Client: What is the target, and where does the antibody sit?

Consultant: It is a DUF4377 domain-containing protein from Flavobacteriaceae. The site is a set of strands bearing aromatic and acidic side chains, bordered by loops and helical stretches.

Client: Here is the target sequence: MFSCEDILECIINKRPEIPDKNFAIGSIGYFYSDYLISEINNEPVDEAYDYFYEFYGDLAEGVDFYADHRTFTIEGTPQESGVFEFTIYLYVDPPVSYDEESEEYEDSLCSSSTSKDFSITIY

And the starting Fv: VH: EVQLVQSGAEVKKPGSSVKVSCKASGGNFRRDFTSWVRQAPGQGLEWMGVILALYGNTNYAQKFQGRVTITADESTSTAYMELSSLRSEDTAVYYCARTDSSYGSPGLLAYWGQGTLVTVSS VL: NFMLTQPHSVSESPGKTVTISCTRSSGGRIRRRLQWYQQRPGSAPTTVIYDAKKRPSGVPDRFSGSIDSSSNSASLTISGLKTEDEADYYCQSFDFSVRYYVFGGGTKLTVL

Computed backbone of the complex, before any changes:
Amino acid sequence: MFSCEDILECIINKRPEIPDKNFAIGSIGYFYSDYLISEINNEPVDEAYDYFYEFYGDLAEGVDFYADHRTFTIEGTPQESGVFEFTIYLYVDPPVSYDEESEEYEDSLCSSSTSKDFSITIY
Amino acid sequence: EVQLVQSGAEVKKPGSSVKVSCKASGGNFRRDFTSWVRQAPGQGLEWMGVILALYGNTNYAQKFQGRVTITADESTSTAYMELSSLRSEDTAVYYCARTDSSYGSPGLLAYWGQGTLVTVSS
Amino acid sequence: NFMLTQPHSVSESPGKTVTISCTRSSGGRIRRRLQWYQQRPGSAPTTVIYDAKKRPSGVPDRFSGSIDSSSNSASLTISGLKTEDEADYYCQSFDFSVRYYVFGGGTKLTVL
Repeated sequence: MFSCEDILECIINKRPEIPDKNFAIGSIGYFYSDYLISEINNEPVDEAYDYFYEFYGDLAEGVDFYADHRTFTIEGTPQESGVFEFTIYLYVDPPVSYDEESEEYEDSLCSSSTSKDFSITIY
Repeated sequence: EVQLVQSGAEVKKPGSSVKVSCKASGGNFRRDFTSWVRQAPGQGLEWMGVILALYGNTNYAQKFQGRVTITADESTSTAYMELSSLRSEDTAVYYCARTDSSYGSPGLLAYWGQGTLVTVSS
Repeated sequence: NFMLTQPHSVSESPGKTVTISCTRSSGGRIRRRLQWYQQRPGSAPTTVIYDAKKRPSGVPDRFSGSIDSSSNSASLTISGLKTEDEADYYCQSFDFSVRYYVFGGGTKLTVL
């Protein structure tokens, strides 16, 4: 169980953040592509971390997702219309060289995960 | 505080199915991941699969793919694990275990049920 | 897929220190999101270390965890051993590339 002191330190310390994003509206039969880029709050070297995304929920038939480091991309040619709701989970790991010298980064990383809800509308 | 209460022990014949329940109180049932983990007598812990109740998504260990079905009922805050085509080697204690989304630790199974003994014998 | 290898058993005297290893045997690096569970006979596992080094509230500070990148392993160290520490200990991690939870084989700790 986490203590109250651990929770308060999480507010001030480093934590991953998925940005607020209004994904573009798409249309059946037209190539769709949109993305977001995540970061670690209060971290000057957030490029050095490993980023792992999970996707849960719905996308239109013909649309899929992939990730490349900090960038999460949704693209494809939708074959159906609707409002598609989903949740993205993000997990981050410090770099290996970070482990050998910078225990301070590990000590200040209060949370290693976050999640955020999104929707995409396809006409 | 999160508590997980599982259904009672069962005795099953080979070839049949068993469905074990795991009722949660506290926490955020919809957004926490619920895993099922079994332990044969004298053996180690073996992960079977996971569900996210919010969307019903599951992922299963390859060993159980095709035999295991994990479901969730949000209205009762209850997860279920069904194992079909039972064999004697499926005799084990079956645990449900759950993450705590407020921890920010994605791999931690923070809360465990008391376990359900399933005995498969002729 | 990867495996986590633990010694089958370890033993040590009360008051002494024991270290239980957990080695990742595949081509991937051991990850900091690694948990240690204690399981007493007839009971469900309980967490003693999470995220390699962190202790849940209520776990004594004589329990500690570490990662050794050179040997691709994690360790649980229990100092000031007490007879109540006699239990089975499991490390656990998961592999995001295949989205699986992985347990080590478990280690029986005997306090003689």

Consultant: Structures and outcomes are computed, not measured, with a model scoring each interface. Numbering is sequential along each chain; H: and L: mark the antibody's heavy and light chains, and target residues have no prefix. Each step is compared with the reference, the best design so far.

Client: The first step is H:N57T/H:P106F. H:Asn57 rests against Tyr56, and H:Pro106 against Tyr91.

Consultant: The pair is superior by the score and becomes the reference. Both positions keep their partners. Phenylalanine may cover Tyr91 more fully, but neither edit can be credited alone.

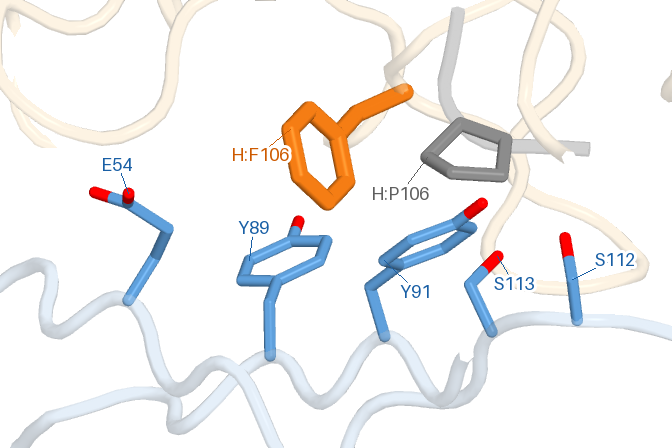
H:P106F near Glu54, Tyr89 and Tyr91, with the old side chain gray, the new one orange and target residues blue. Dashes in these pictures mark polar contacts in a single prediction; only those that persist from model to model count as bonds in the text.

Client: What about L:F96L? That ring lies against Phe52 and Tyr91.

Consultant: It is inferior by the score. Leucine reaches both, but probably fits their flat rings less well. H:Tyr55 also loses its packing against Thr87.

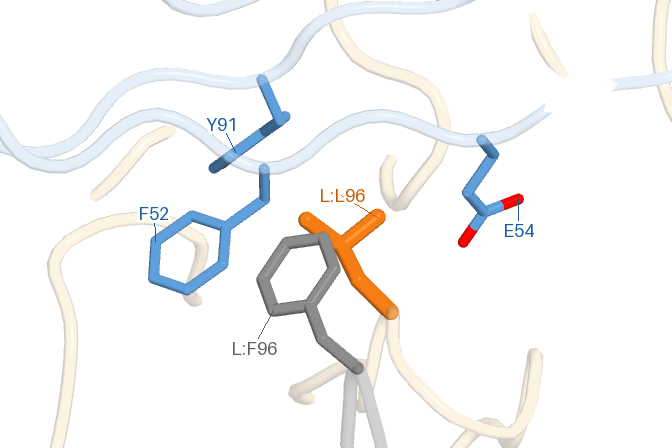
L:F96L beside Phe52, Glu54 and Tyr91.

Client: And H:L54V/L:R32Q? H:Leu54 grazes Thr87, while L:Arg32 leans on Pro94.

Consultant: By the score, this is inferior. H:Val54 has no stable contact, L:Gln32 meets Pro94 and Asp107, and hydrogen bonds appear elsewhere. Losing positive charge near an acidic stretch may hurt, though the edits cannot be separated.

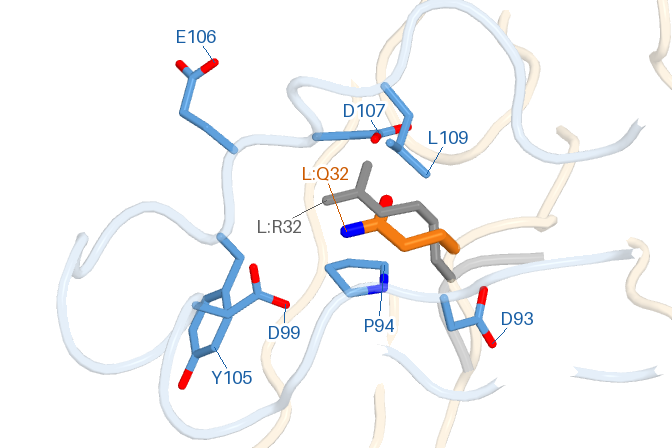
L:R32Q among Pro94, Asp99, Glu106 and Asp107.

Client: Next is H:Y55F. The tyrosine covers Tyr56, Gly57, Phe86 and Thr87, and hydrogen-bonds to Thr87's backbone and side chain.

Consultant: The result is far inferior by the score. Phenylalanine stays on the patch and touches Glu85, but loses Thr87. The missing hydroxyl bonds may matter in this particular reference.

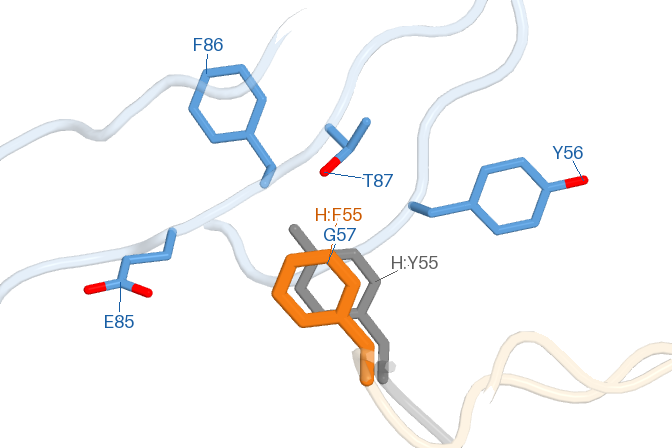
H:Y55F against Tyr56, Gly57, Glu85, Phe86 and Thr87.

Client: How does L:R29Y fare? The arginine forms a salt bridge with Asp50 and touches Val96.

Consultant: The score is about level, so the reference stays. Tyrosine finds no lasting partner, which suggests those contacts are dispensable.

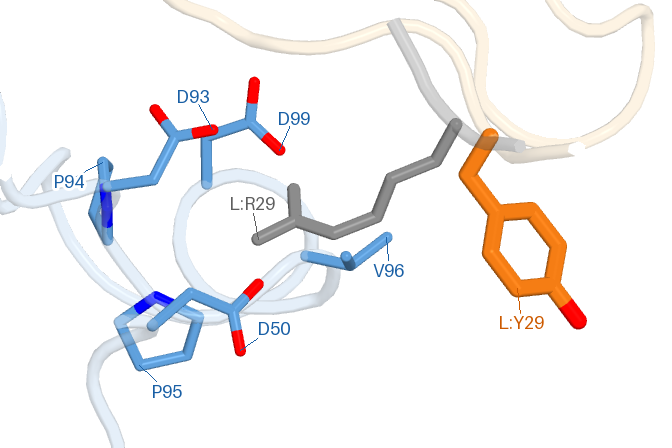
L:R29Y near Asp50, Asp93 and Val96.

Client: Take H:L54T/H:G104M. H:Leu54 brushes Thr87, and the backbone of H:Gly104 hydrogen-bonds to Ser113.

Consultant: This pair is far inferior by the score. H:Thr54 holds no contact, and H:Met104 meets Phe2 instead of Ser113. Hydrogen bonds form elsewhere, but L:Arg31 loses its bridge to Asp50. The loop may need glycine's small size, although the other edit could contribute.

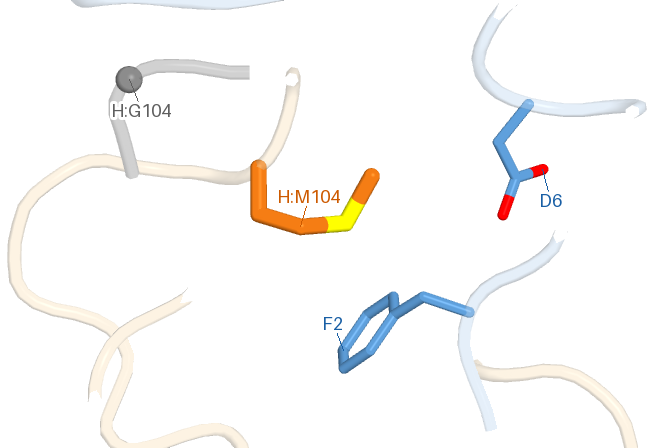
H:G104M near Phe2 and Asp6, with the old binder overlaid on the new pose.

Client: What of L:R33N, where arginine sits against Tyr91?

Consultant: Far superior by the score, it is carried forward. Asparagine also sits against Tyr91, so the contacts don't explain the gain. A shorter side chain may simply fit more easily.

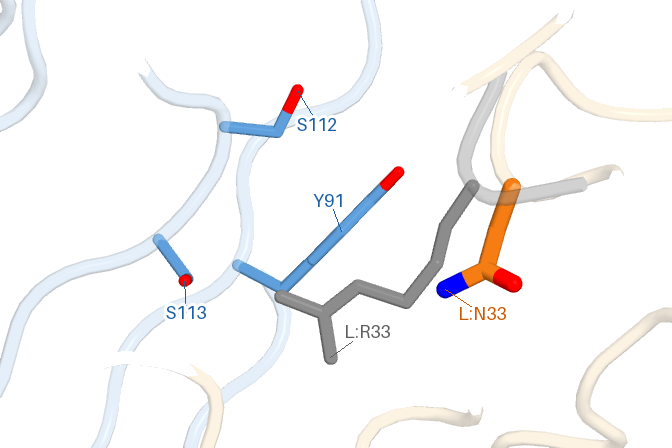
L:R33N beside Tyr91, Ser112 and Ser113.

Client: Now H:R31F/H:S105Y. H:Arg31 pairs with Asp117, and H:Ser105 hydrogen-bonds to Glu54 and Tyr56.

Consultant: The score rates it far inferior. H:Phe31 only skims Tyr89 and Asp117, H:Tyr105 hardly reaches Ser111 and Ser113, and light-chain contacts shift. Trading polar bonds for poorly seated rings is the likely cost, at either position or both.

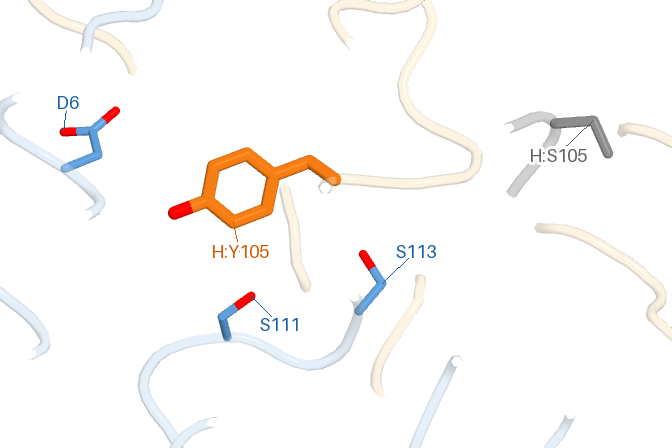
H:S105Y near Asp6, Ser111 and Ser113, with the old binder overlaid on the new pose.

Client: And L:R29K? Here the arginine bridges to Asp50 and Asp93 and touches Val96.

Consultant: The score is essentially unchanged, and arginine stays. Lysine keeps only Val96, and contacts with Phe2 lapse elsewhere. Again, this position's salt bridges seem to add little.

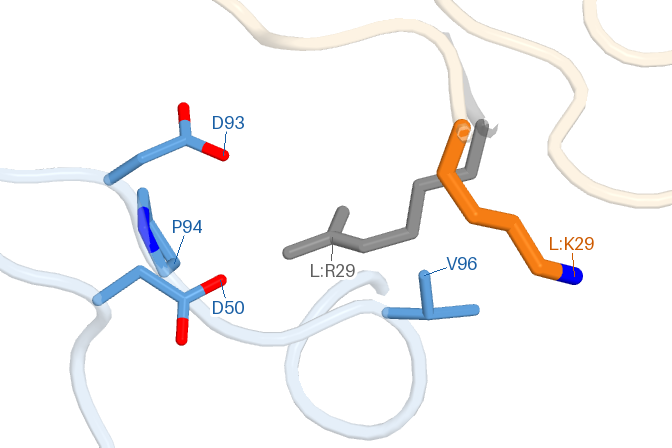
L:R29K near Asp50, Asp93 and Val96.

Client: What happens with H:F33W/H:Y103F? H:Phe33 contacts Tyr56 and Tyr89; H:Tyr103 lightly brushes Phe2, Tyr89, Ser111 and Ser113.

Consultant: Together they are inferior by the score. Tryptophan keeps both partners and hydrogen-bonds to Tyr89, while H:Phe103 settles against Phe2 as other residues leave it. These contacts offer no clear cause.

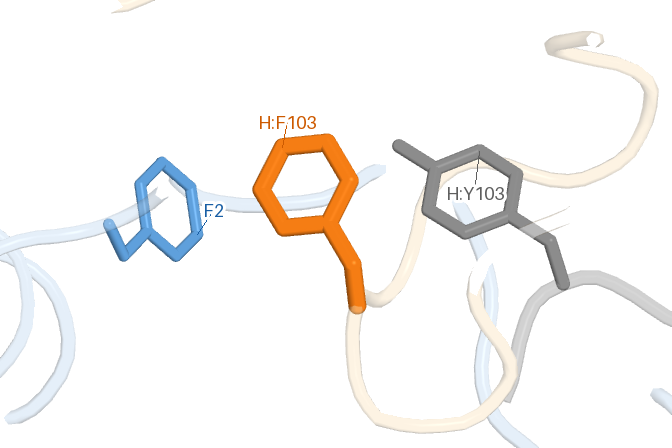
H:Y103F beside Phe2, with the old binder overlaid on the new pose.

Client: Then L:F94Y, where phenylalanine just reaches Glu54?

Consultant: That is superior by the score and becomes the reference. Tyrosine lies against Glu54 and hydrogen-bonds to it, probably because its hydroxyl suits the carboxylate. The L:Arg32 backbone also gains a bond to Tyr91, while contacts with Phe2 fall away.

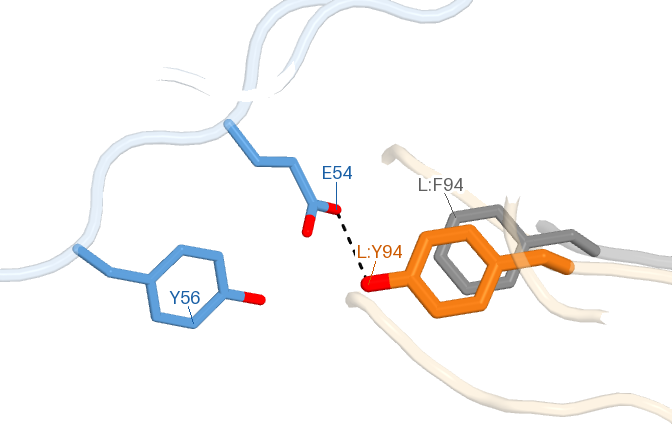
L:F94Y near Glu54 and Tyr56.

Client: How about H:S105R? The serine's backbone now bonds to Ser113.

Consultant: It comes out inferior by the score. Arginine gains a salt bridge to Glu54 and a hydrogen bond to Tyr56, but H:Gly104 loses its backbone pairing with Ser112 and Ser113. That pairing may be worth more than the new bonds.

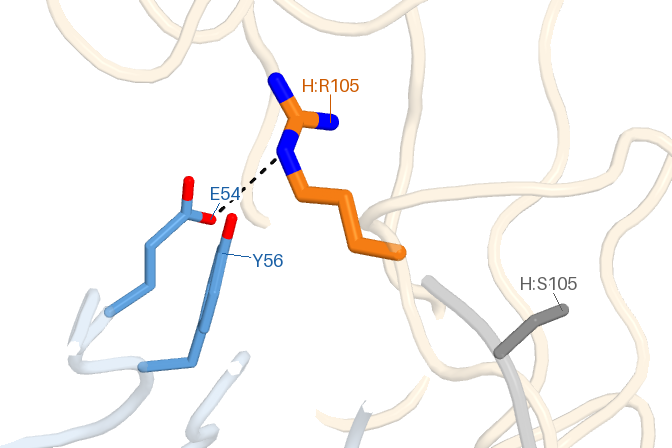
H:S105R near Glu54 and Tyr56, with the old binder overlaid on the new pose.

Client: And H:T57I, where threonine touches Tyr56?

Consultant: Isoleucine is inferior by the score. It still touches Tyr56, but L:Arg32 loses its bond to Tyr91 and L:Phe96 leaves Glu54. The extra bulk may nudge the pose.

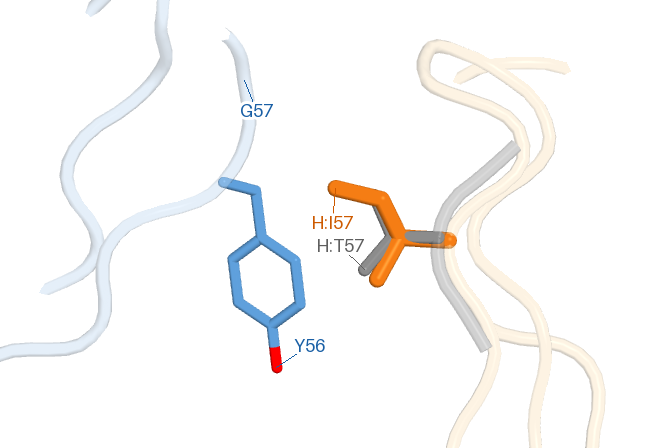
H:T57I beside Tyr56 and Gly57.

Client: What does H:Y55F do on this reference? The tyrosine has the same partners as before, including the bonds to Thr87.

Consultant: This time the score is about even, and tyrosine stays. Phenylalanine again trades Thr87 for Glu85, while H:Gly104 gains a backbone bond to Ser113. The local contacts don't explain the differing outcomes; the edits adopted in between may make the hydroxyl less necessary.

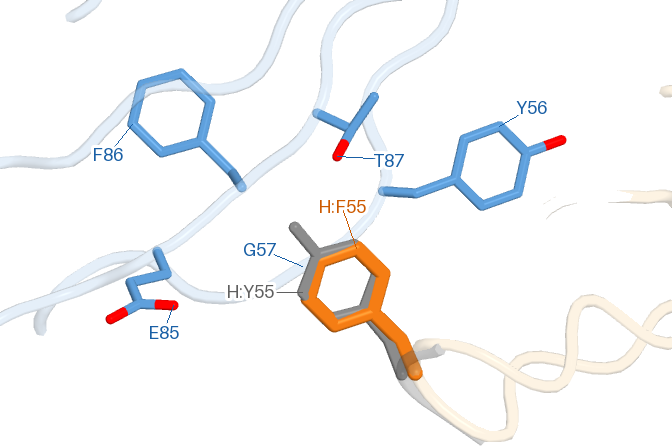
H:Y55F near Tyr56, Glu85, Phe86 and Thr87.

Client: Which design is best overall?

Consultant: The one carrying H:N57T/H:P106F/L:R33N/L:F94Y. It is far superior to the start by the score, with a confidently predicted interface. Its sequence is: VH: EVQLVQSGAEVKKPGSSVKVSCKASGGNFRRDFTSWVRQAPGQGLEWMGVILALYGTTNYAQKFQGRVTITADESTSTAYMELSSLRSEDTAVYYCARTDSSYGSFGLLAYWGQGTLVTVSS VL: NFMLTQPHSVSESPGKTVTISCTRSSGGRIRRNLQWYQQRPGSAPTTVIYDAKKRPSGVPDRFSGSIDSSSNSASLTISGLKTEDEADYYCQSYDFSVRYYVFGGGTKLTVL

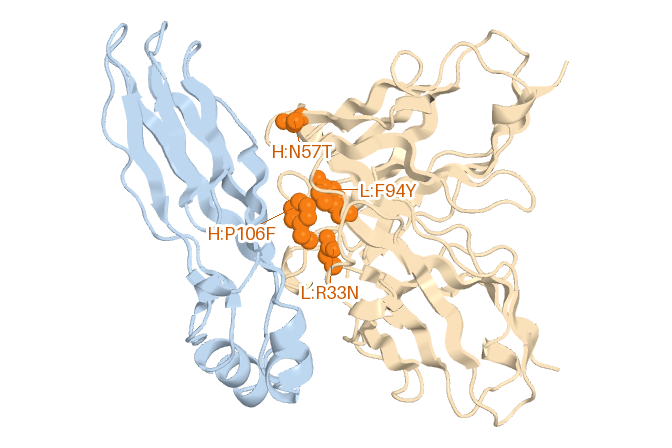
The final complex, with the target pale blue, the binder pale orange and side chains that differ from the start as orange spheres.

Client: So what does this target want from a binder?

Consultant: The predictions favor rings against its aromatic strands: H:Phe33, H:Tyr55, H:Phe106 and L:Phe96 over Phe52, Tyr56, Tyr89 and Tyr91. They favor compact polar residues at L:33 and H:57, and a tyrosine at L:94 for Glu54. Small residues at H:104 and H:105 appear to preserve backbone pairing with Ser112 and Ser113. The best design also keeps H:Arg31, L:Arg31 and L:Arg32 facing acidic residues, though no step isolates their value; L:29 tolerates change.

The predictions argue against added bulk at H:104 or H:105, isoleucine at H:57 and leucine at L:96. Removing the H:Tyr55 hydroxyl is risky, since its predicted cost depends on the rest of the design.